# Editing a minibinder against a NIPSNAP family protein

The target was a NIPSNAP family containing protein from Pseudomonadota.

Target sequence: MLLDVRTYKIKPGCMAPHLELYGRLGYPVQLKYLGEPLCFAQAETGELNSIVHVWVYDSAADREQKRGRMAQDPDWKNYLSESARAGYILEQKNSLMTPTAFAPPIPKRSI

Starting binder sequence: MELTEKEREAREASEEFLRRYKSPGLSEEDLFQEFLEFFGLLGDLDEEELAIYKRIFAEVVAEREAAQ

Every structure here was computed, and every binding outcome was inferred from those predictions rather than measured.

## The second helix and the loop before it

Step 1 made the edit E34W. Glu34, on the binder's second helix, formed salt bridges with target Arg6, Arg63 and Arg67. The predicted effect on affinity was severely detrimental, and the starting design remained the baseline, the design on which further edits were made. The variant could not be placed reliably on the target, probably because a bulky, neutral indole could not replace a carboxylate among clustered positive charges.

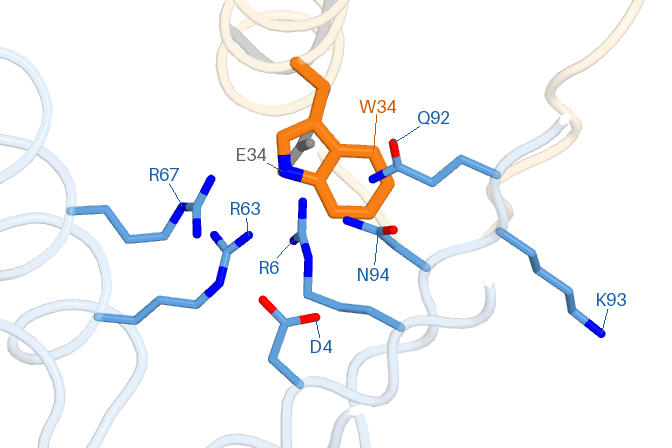
E34W laid onto the earlier pose near target Arg6, Arg63 and Arg67, with the old side chain gray, the new one orange and target residues blue. Only one of the repeated predictions is pictured each time, with dashes for its possible hydrogen bonds; some don't hold up in repeat predictions, and the text doesn't count them.

Step 2, P24N, changed a binder loop proline that had no consistent contact with the target. With this edit the complex was predicted to form more readily, and the variant became the baseline. Asn24 made a backbone-to-backbone hydrogen bond with target Asn94, rested against Ser95 and hydrogen-bonded to the backbone of Leu96. Meanwhile, binder Ser23 lost its bond to the Asn94 backbone, and binder Asp30 lay near target Glu64. Asparagine has both a backbone NH and a polar side chain, which proline lacks, so it plausibly extended the pairing along the target's strand.

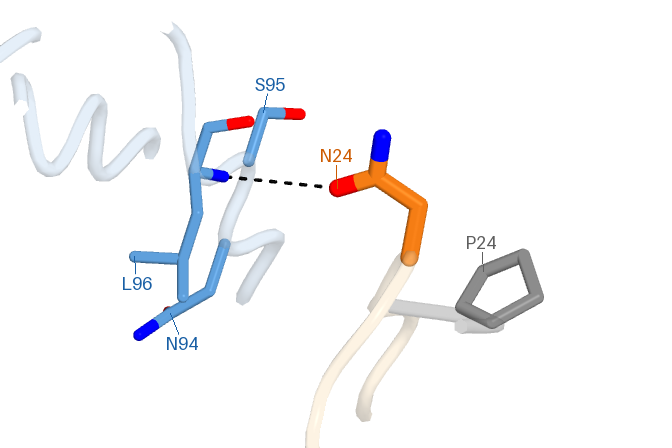
P24N beside target Asn94, Ser95 and Leu96.

Step 3 introduced F38M in the second helix, where Phe38 lay against target Gln92. The variant was predicted to be a weaker binder than the baseline and was set aside. Met38 only grazed target Ala84 and Gln92. Binder Glu34 gained a hydrogen bond to Gln92, but Asn24 lost its backbone pairing with target Asn94 and its contact with Ser95. Those losses in the loop may have mattered more than the missing ring.

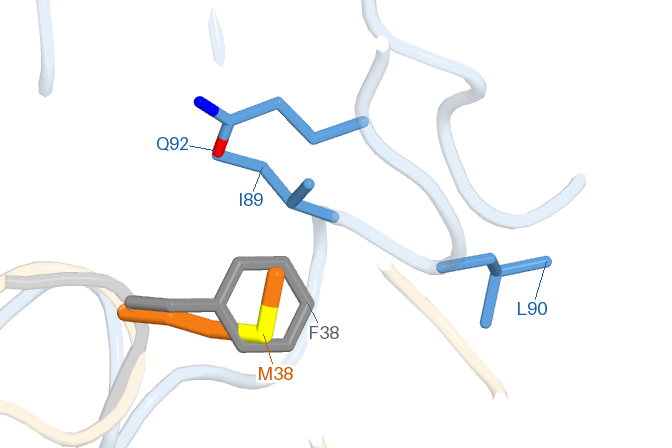
F38M with target Ile89, Leu90 and Gln92.

Step 4 combined D30Y and E37Y on the same helix. Asp30 sat near the like-charged target Glu64, while Glu37 formed a salt bridge with target Arg67 and touched Leu80. Predicted affinity fell far below the baseline, and no dependable binding arrangement emerged. Any relief of repulsion was presumably outweighed by lost attraction or added bulk, although the effects of the two edits could not be separated.

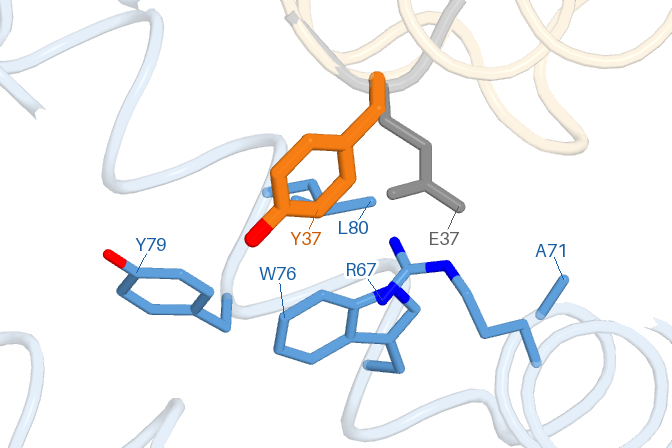
E37Y laid onto the earlier pose near target Arg67, Trp76 and Leu80.

## The binder's strand and the surrounding contacts

Step 5 paired Y21W with G40F. Tyr21, in the binder's strand, lay against target Gln92 and Asn94 and hydrogen-bonded to the latter; Gly40, in a binder loop, brushed target Leu80, Ser81 and Ala84. The computed effect on affinity was strongly detrimental, and both edits were dropped. The variant had no well-defined position on the target. Either enlarged side chain could have crowded the interface.

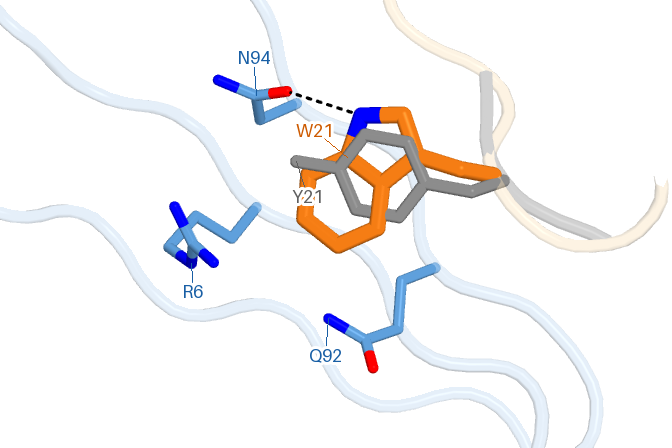
Y21W with target Arg6, Gln92 and Asn94.

Step 6, K22E, reversed a charge in the strand. Lys22 paired through its backbone with target Gln92 and Asn94 and leaned against Lys93. The complex was expected to form about as readily as before, so the baseline kept lysine. Glu22 preserved these contacts and added a salt bridge to Lys93. An ion pair can repay little more than the cost of removing water from its charges, which may explain the lack of gain.

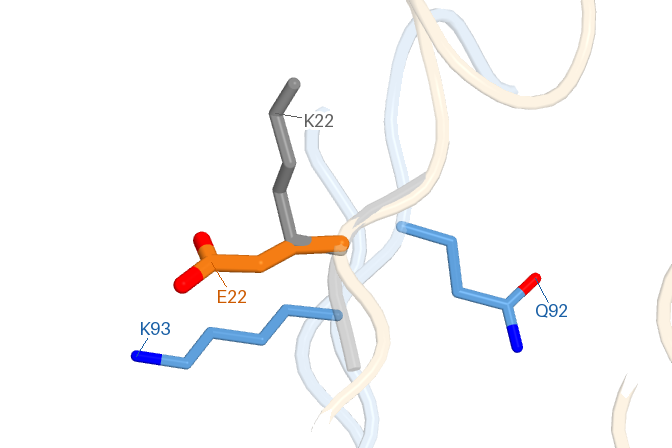
K22E beside target Gln92 and Lys93.

Step 7 made R20M at the end of the binder's first helix. Arg20 hydrogen-bonded to the backbone of target Ile89 and Leu90, while its own backbone paired with Gln92. The variant was modelled as a much weaker binder, without a trustworthy placement, and was discarded. Methionine is also long, but its side chain cannot donate hydrogen bonds to backbone carbonyls, which was the likely deficit.

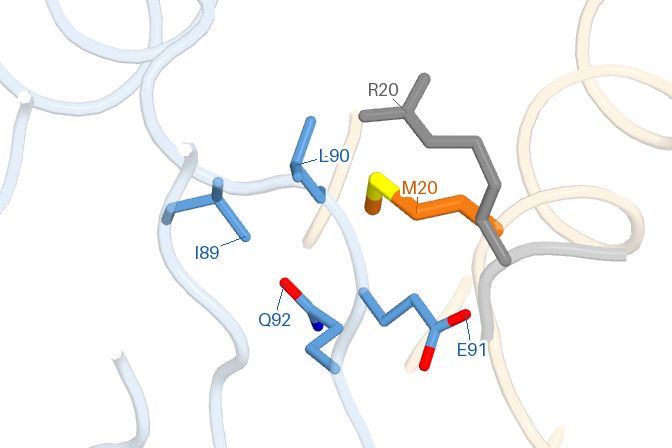
R20M with target Ile89, Leu90, Glu91 and Gln92.

Step 8 tested K22P at the strand lysine whose backbone bonded to target Gln92 and Asn94. Computed affinity decreased sharply relative to the baseline, and the complex could not be modelled with confidence. Proline removes the backbone NH and restricts the chain's shape. Since glutamate had been tolerated, the important part of this residue appeared to be its backbone.

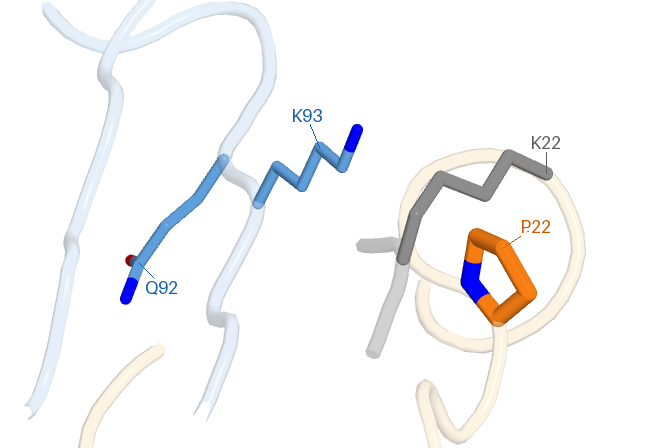
K22P laid onto the earlier pose beside target Gln92 and Lys93.

Step 9, E34Y, replaced the binder glutamate that bridged target Arg6, Arg63 and Arg67. The expected effect on affinity was highly detrimental, leaving the baseline unchanged. No reliable complex was found. Tyrosine offers a hydroxyl but no charge and, like tryptophan, was probably a poor partner for the arginine cluster.

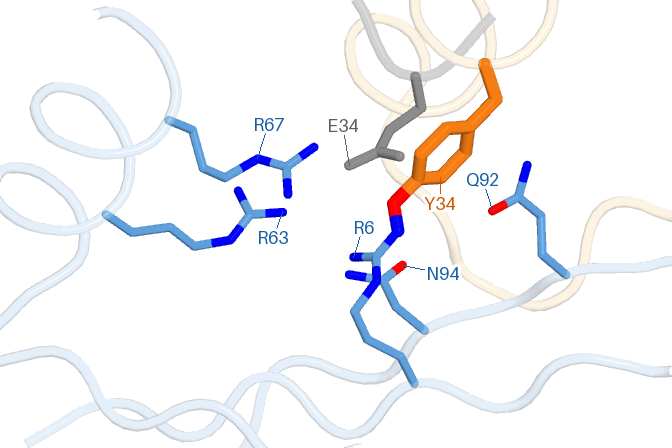
E34Y with target Arg6, Arg63 and Arg67.

Step 10 made Y21F, removing the hydroxyl from the strand tyrosine that touched target Gln92 and Asn94 and hydrogen-bonded to Asn94. The complex was predicted to form more readily, and Y21F joined P24N in the baseline. Phe21 kept both packing contacts without the hydrogen bond, suggesting that the ring was the useful part. The hydroxyl may have been costly to bury, but the contacts alone did not explain the gain.

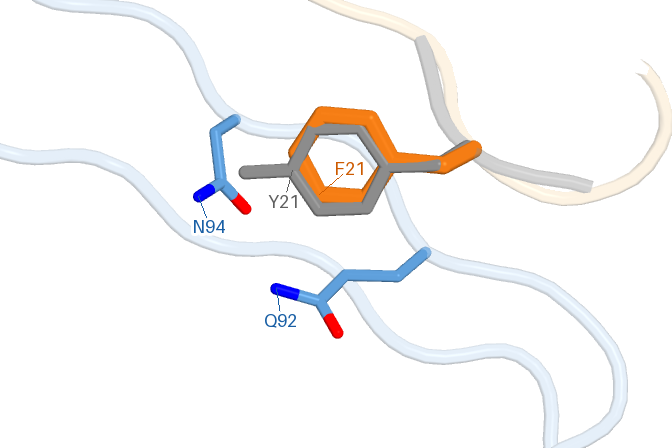
Y21F beside target Gln92 and Asn94.

## The helices and the loop at Gly40

Step 11 applied F38M to this new baseline, in which Phe38 still rested on target Gln92. The variant was predicted to be neither appreciably stronger nor weaker and was not retained. As in step 3, Met38 made only glancing contact with target Ala84 and Gln92, and binder Glu34 gained a hydrogen bond to Gln92. This time binder Asn24 kept its contacts, which may explain why the same edit fared differently in a different background.

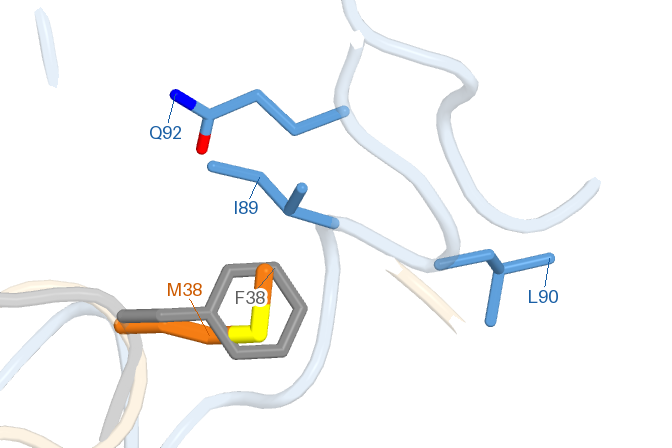
F38M near target Ile89, Leu90 and Gln92.

Step 12 introduced E37P in the second helix, where Glu37 paired with target Arg67 and lay against Leu80. Modelled affinity dropped far below the baseline. Pro37 still touched Leu80, but the salt bridge was gone. Elsewhere, binder Asn24 lost its backbone bond with target Asn94, binder Asp30 its salt bridge with target Arg63, and binder Leu42 its contact with target Lys77. Such scattered losses suggested that proline, besides removing a charge, had disturbed the seating of the helix.

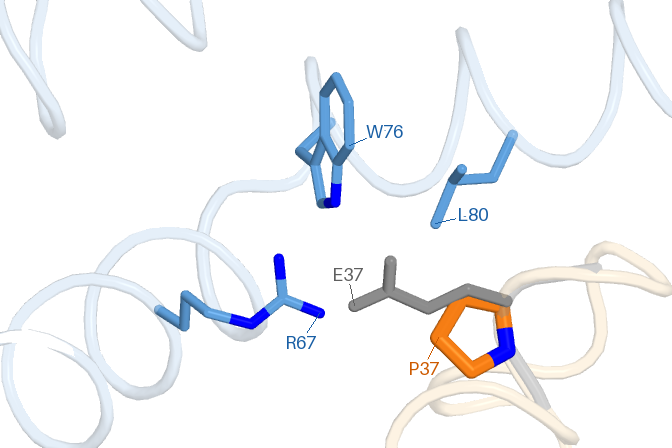
E37P with target Arg67, Trp76 and Leu80.

Step 13, R20I, replaced the binder arginine that bonded to the backbone of target Ile89, Leu90 and Gln92. The predicted effect on affinity was very unfavorable, and the edit was rejected. The binder found no convincing position on the target. Like methionine, isoleucine has no side-chain hydrogen-bond donor, again pointing to a need for arginine's guanidinium group.

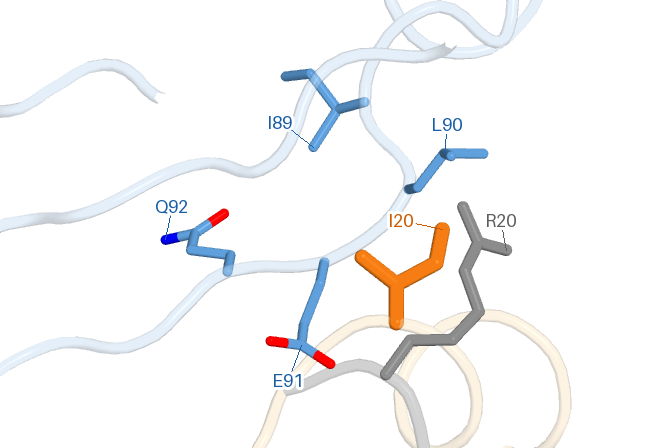
R20I near target Ile89, Leu90, Glu91 and Gln92.

Step 14 combined E34A and E37D. Binder Glu34 engaged target Arg6, Arg63 and Arg67 and, in this baseline, hydrogen-bonded to Asn94; binder Glu37 contacted target Arg67 and Leu80. The complex was expected to form far less readily, and neither edit was kept. Its geometry was left uncertain. Alanine removed one carboxylate and aspartate shortened the reach of the other, so either or both could have been responsible.

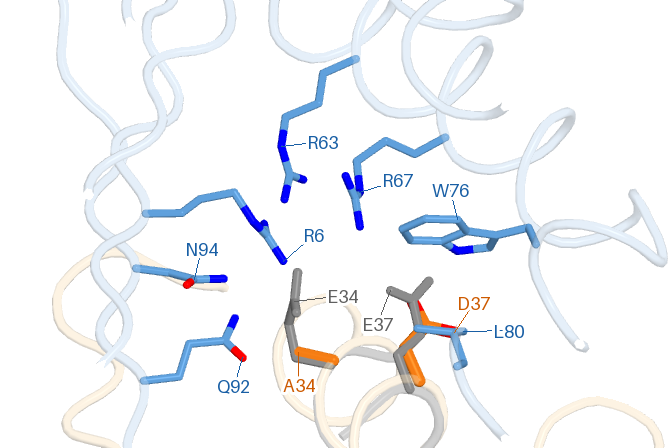
E34A and E37D laid onto the earlier pose near target Arg6, Arg63, Arg67 and Leu80.

Step 15 made G40L at the binder loop glycine that lightly touched target Leu80, Ser81 and Ala84. The variant was computed to be a far weaker binder than the baseline and could not be positioned reliably. There may have been no room for a large side chain against the target's helix, or the loop may have needed glycine's flexibility. By extension, G40F might have been enough to cause the loss in step 5.

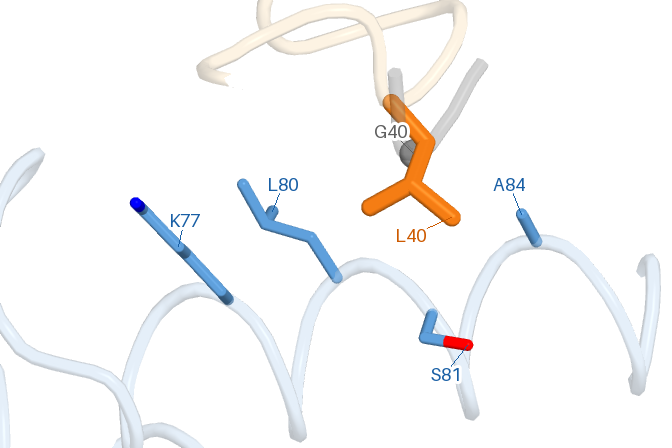
G40L with target Lys77, Leu80, Ser81 and Ala84.

Step 16, E37K, reversed the charge of the binder glutamate that met target Arg67 and Leu80. Predicted affinity decreased greatly, and the baseline stood. No credible bound arrangement remained. Lysine could in principle still lie against leucine, but it would bring a positive charge toward Arg67, probably turning attraction into repulsion.

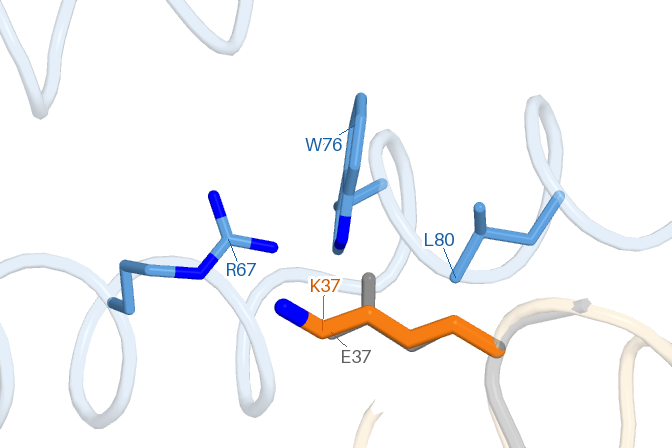
E37K laid onto the earlier pose near target Arg67, Trp76 and Leu80.

## The strand and the helical positions

Step 17 paired K22S with R64H. Binder Lys22 made backbone bonds with target Gln92 and Asn94 and touched Lys93, whereas Arg64, on the binder's third helix, had no lasting target contact. The predicted effect on affinity was beneficial, and both edits entered the baseline. Ser22 kept the backbone bonds without touching Lys93, and His64 likewise had no lasting target contact. Separating two lysines might have helped, but K22E had also removed that like-charge pairing without a gain. The contacts therefore did not explain the result, and neither edit could be credited alone.

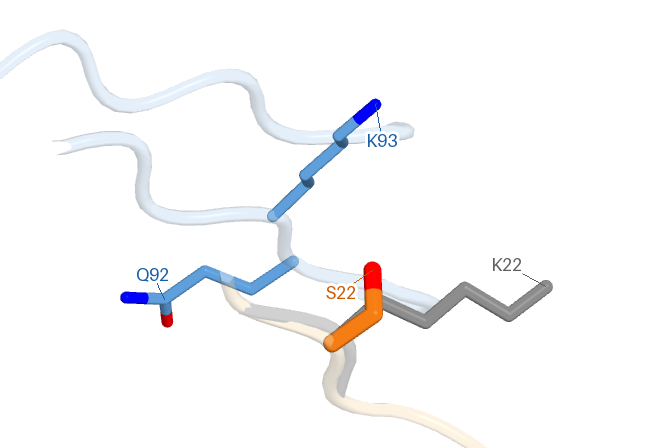
K22S beside target Gln92 and Lys93.

Step 18 combined R20N and E37Q. Binder Arg20 bonded to the backbone of target Ile89, Leu90 and Gln92, and binder Glu37 contacted target Arg67 and Leu80. The complex was predicted to form much less readily, so the edits were discarded. Asn20 kept the Gln92 pairing and touched target Glu91 but lost the bonds to Ile89 and Leu90. Gln37 stayed against Leu80 and exchanged its salt bridge for a hydrogen bond to target Trp76. Binder Glu34 lost target Arg63 while gaining a bond to Gln92, and binder Asn24 now bonded to target Leu96 backbone to backbone. Neutral amides seemed unable to replace the charged groups, though each edit's share was unknown.

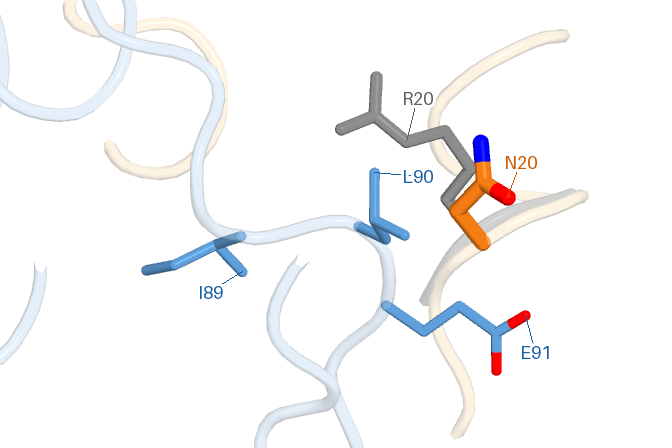
R20N with target Ile89, Leu90 and Glu91.

## The whole interface

The best design was the baseline from step 17, carrying Y21F, K22S, P24N and R64H. It was predicted to bind far better than the starting design, and its interface was modelled with confidence.

Final binder sequence: MELTEKEREAREASEEFLRRFSSNGLSEEDLFQEFLEFFGLLGDLDEEELAIYKRIFAEVVAEHEAAQ

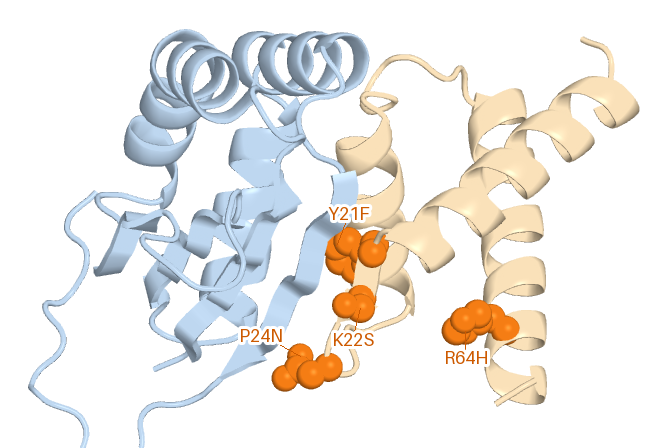
The final complex, with the target pale blue, the binder pale orange and the side chains that differ from the start as orange spheres.

The predictions favored a binder that followed the target's backbone from Ile89 to Leu96. On the binder, this meant arginine at position 20 to donate hydrogen bonds, phenylalanine at 21 to lie against target Gln92 and Asn94, a residue at 22 whose backbone could pair, such as serine, and asparagine at 24 to extend the pairing.

They also favored acidic side chains facing target Arg6, Arg63 and Arg67, chiefly binder Glu34 and Glu37, accompanied by Asp30. Binder Phe38 was at least as good as methionine, and glycine was preferred at 40. Binder Leu26 touched target Leu96, and binder Leu42 touched target Ala71, Lys77 and Leu80, but neither was varied.

The predictions disfavored proline at binder positions 22 and 37, aromatic residues at 34, a positive charge at 37, hydrophobic replacements for Arg20, and bulk at 40.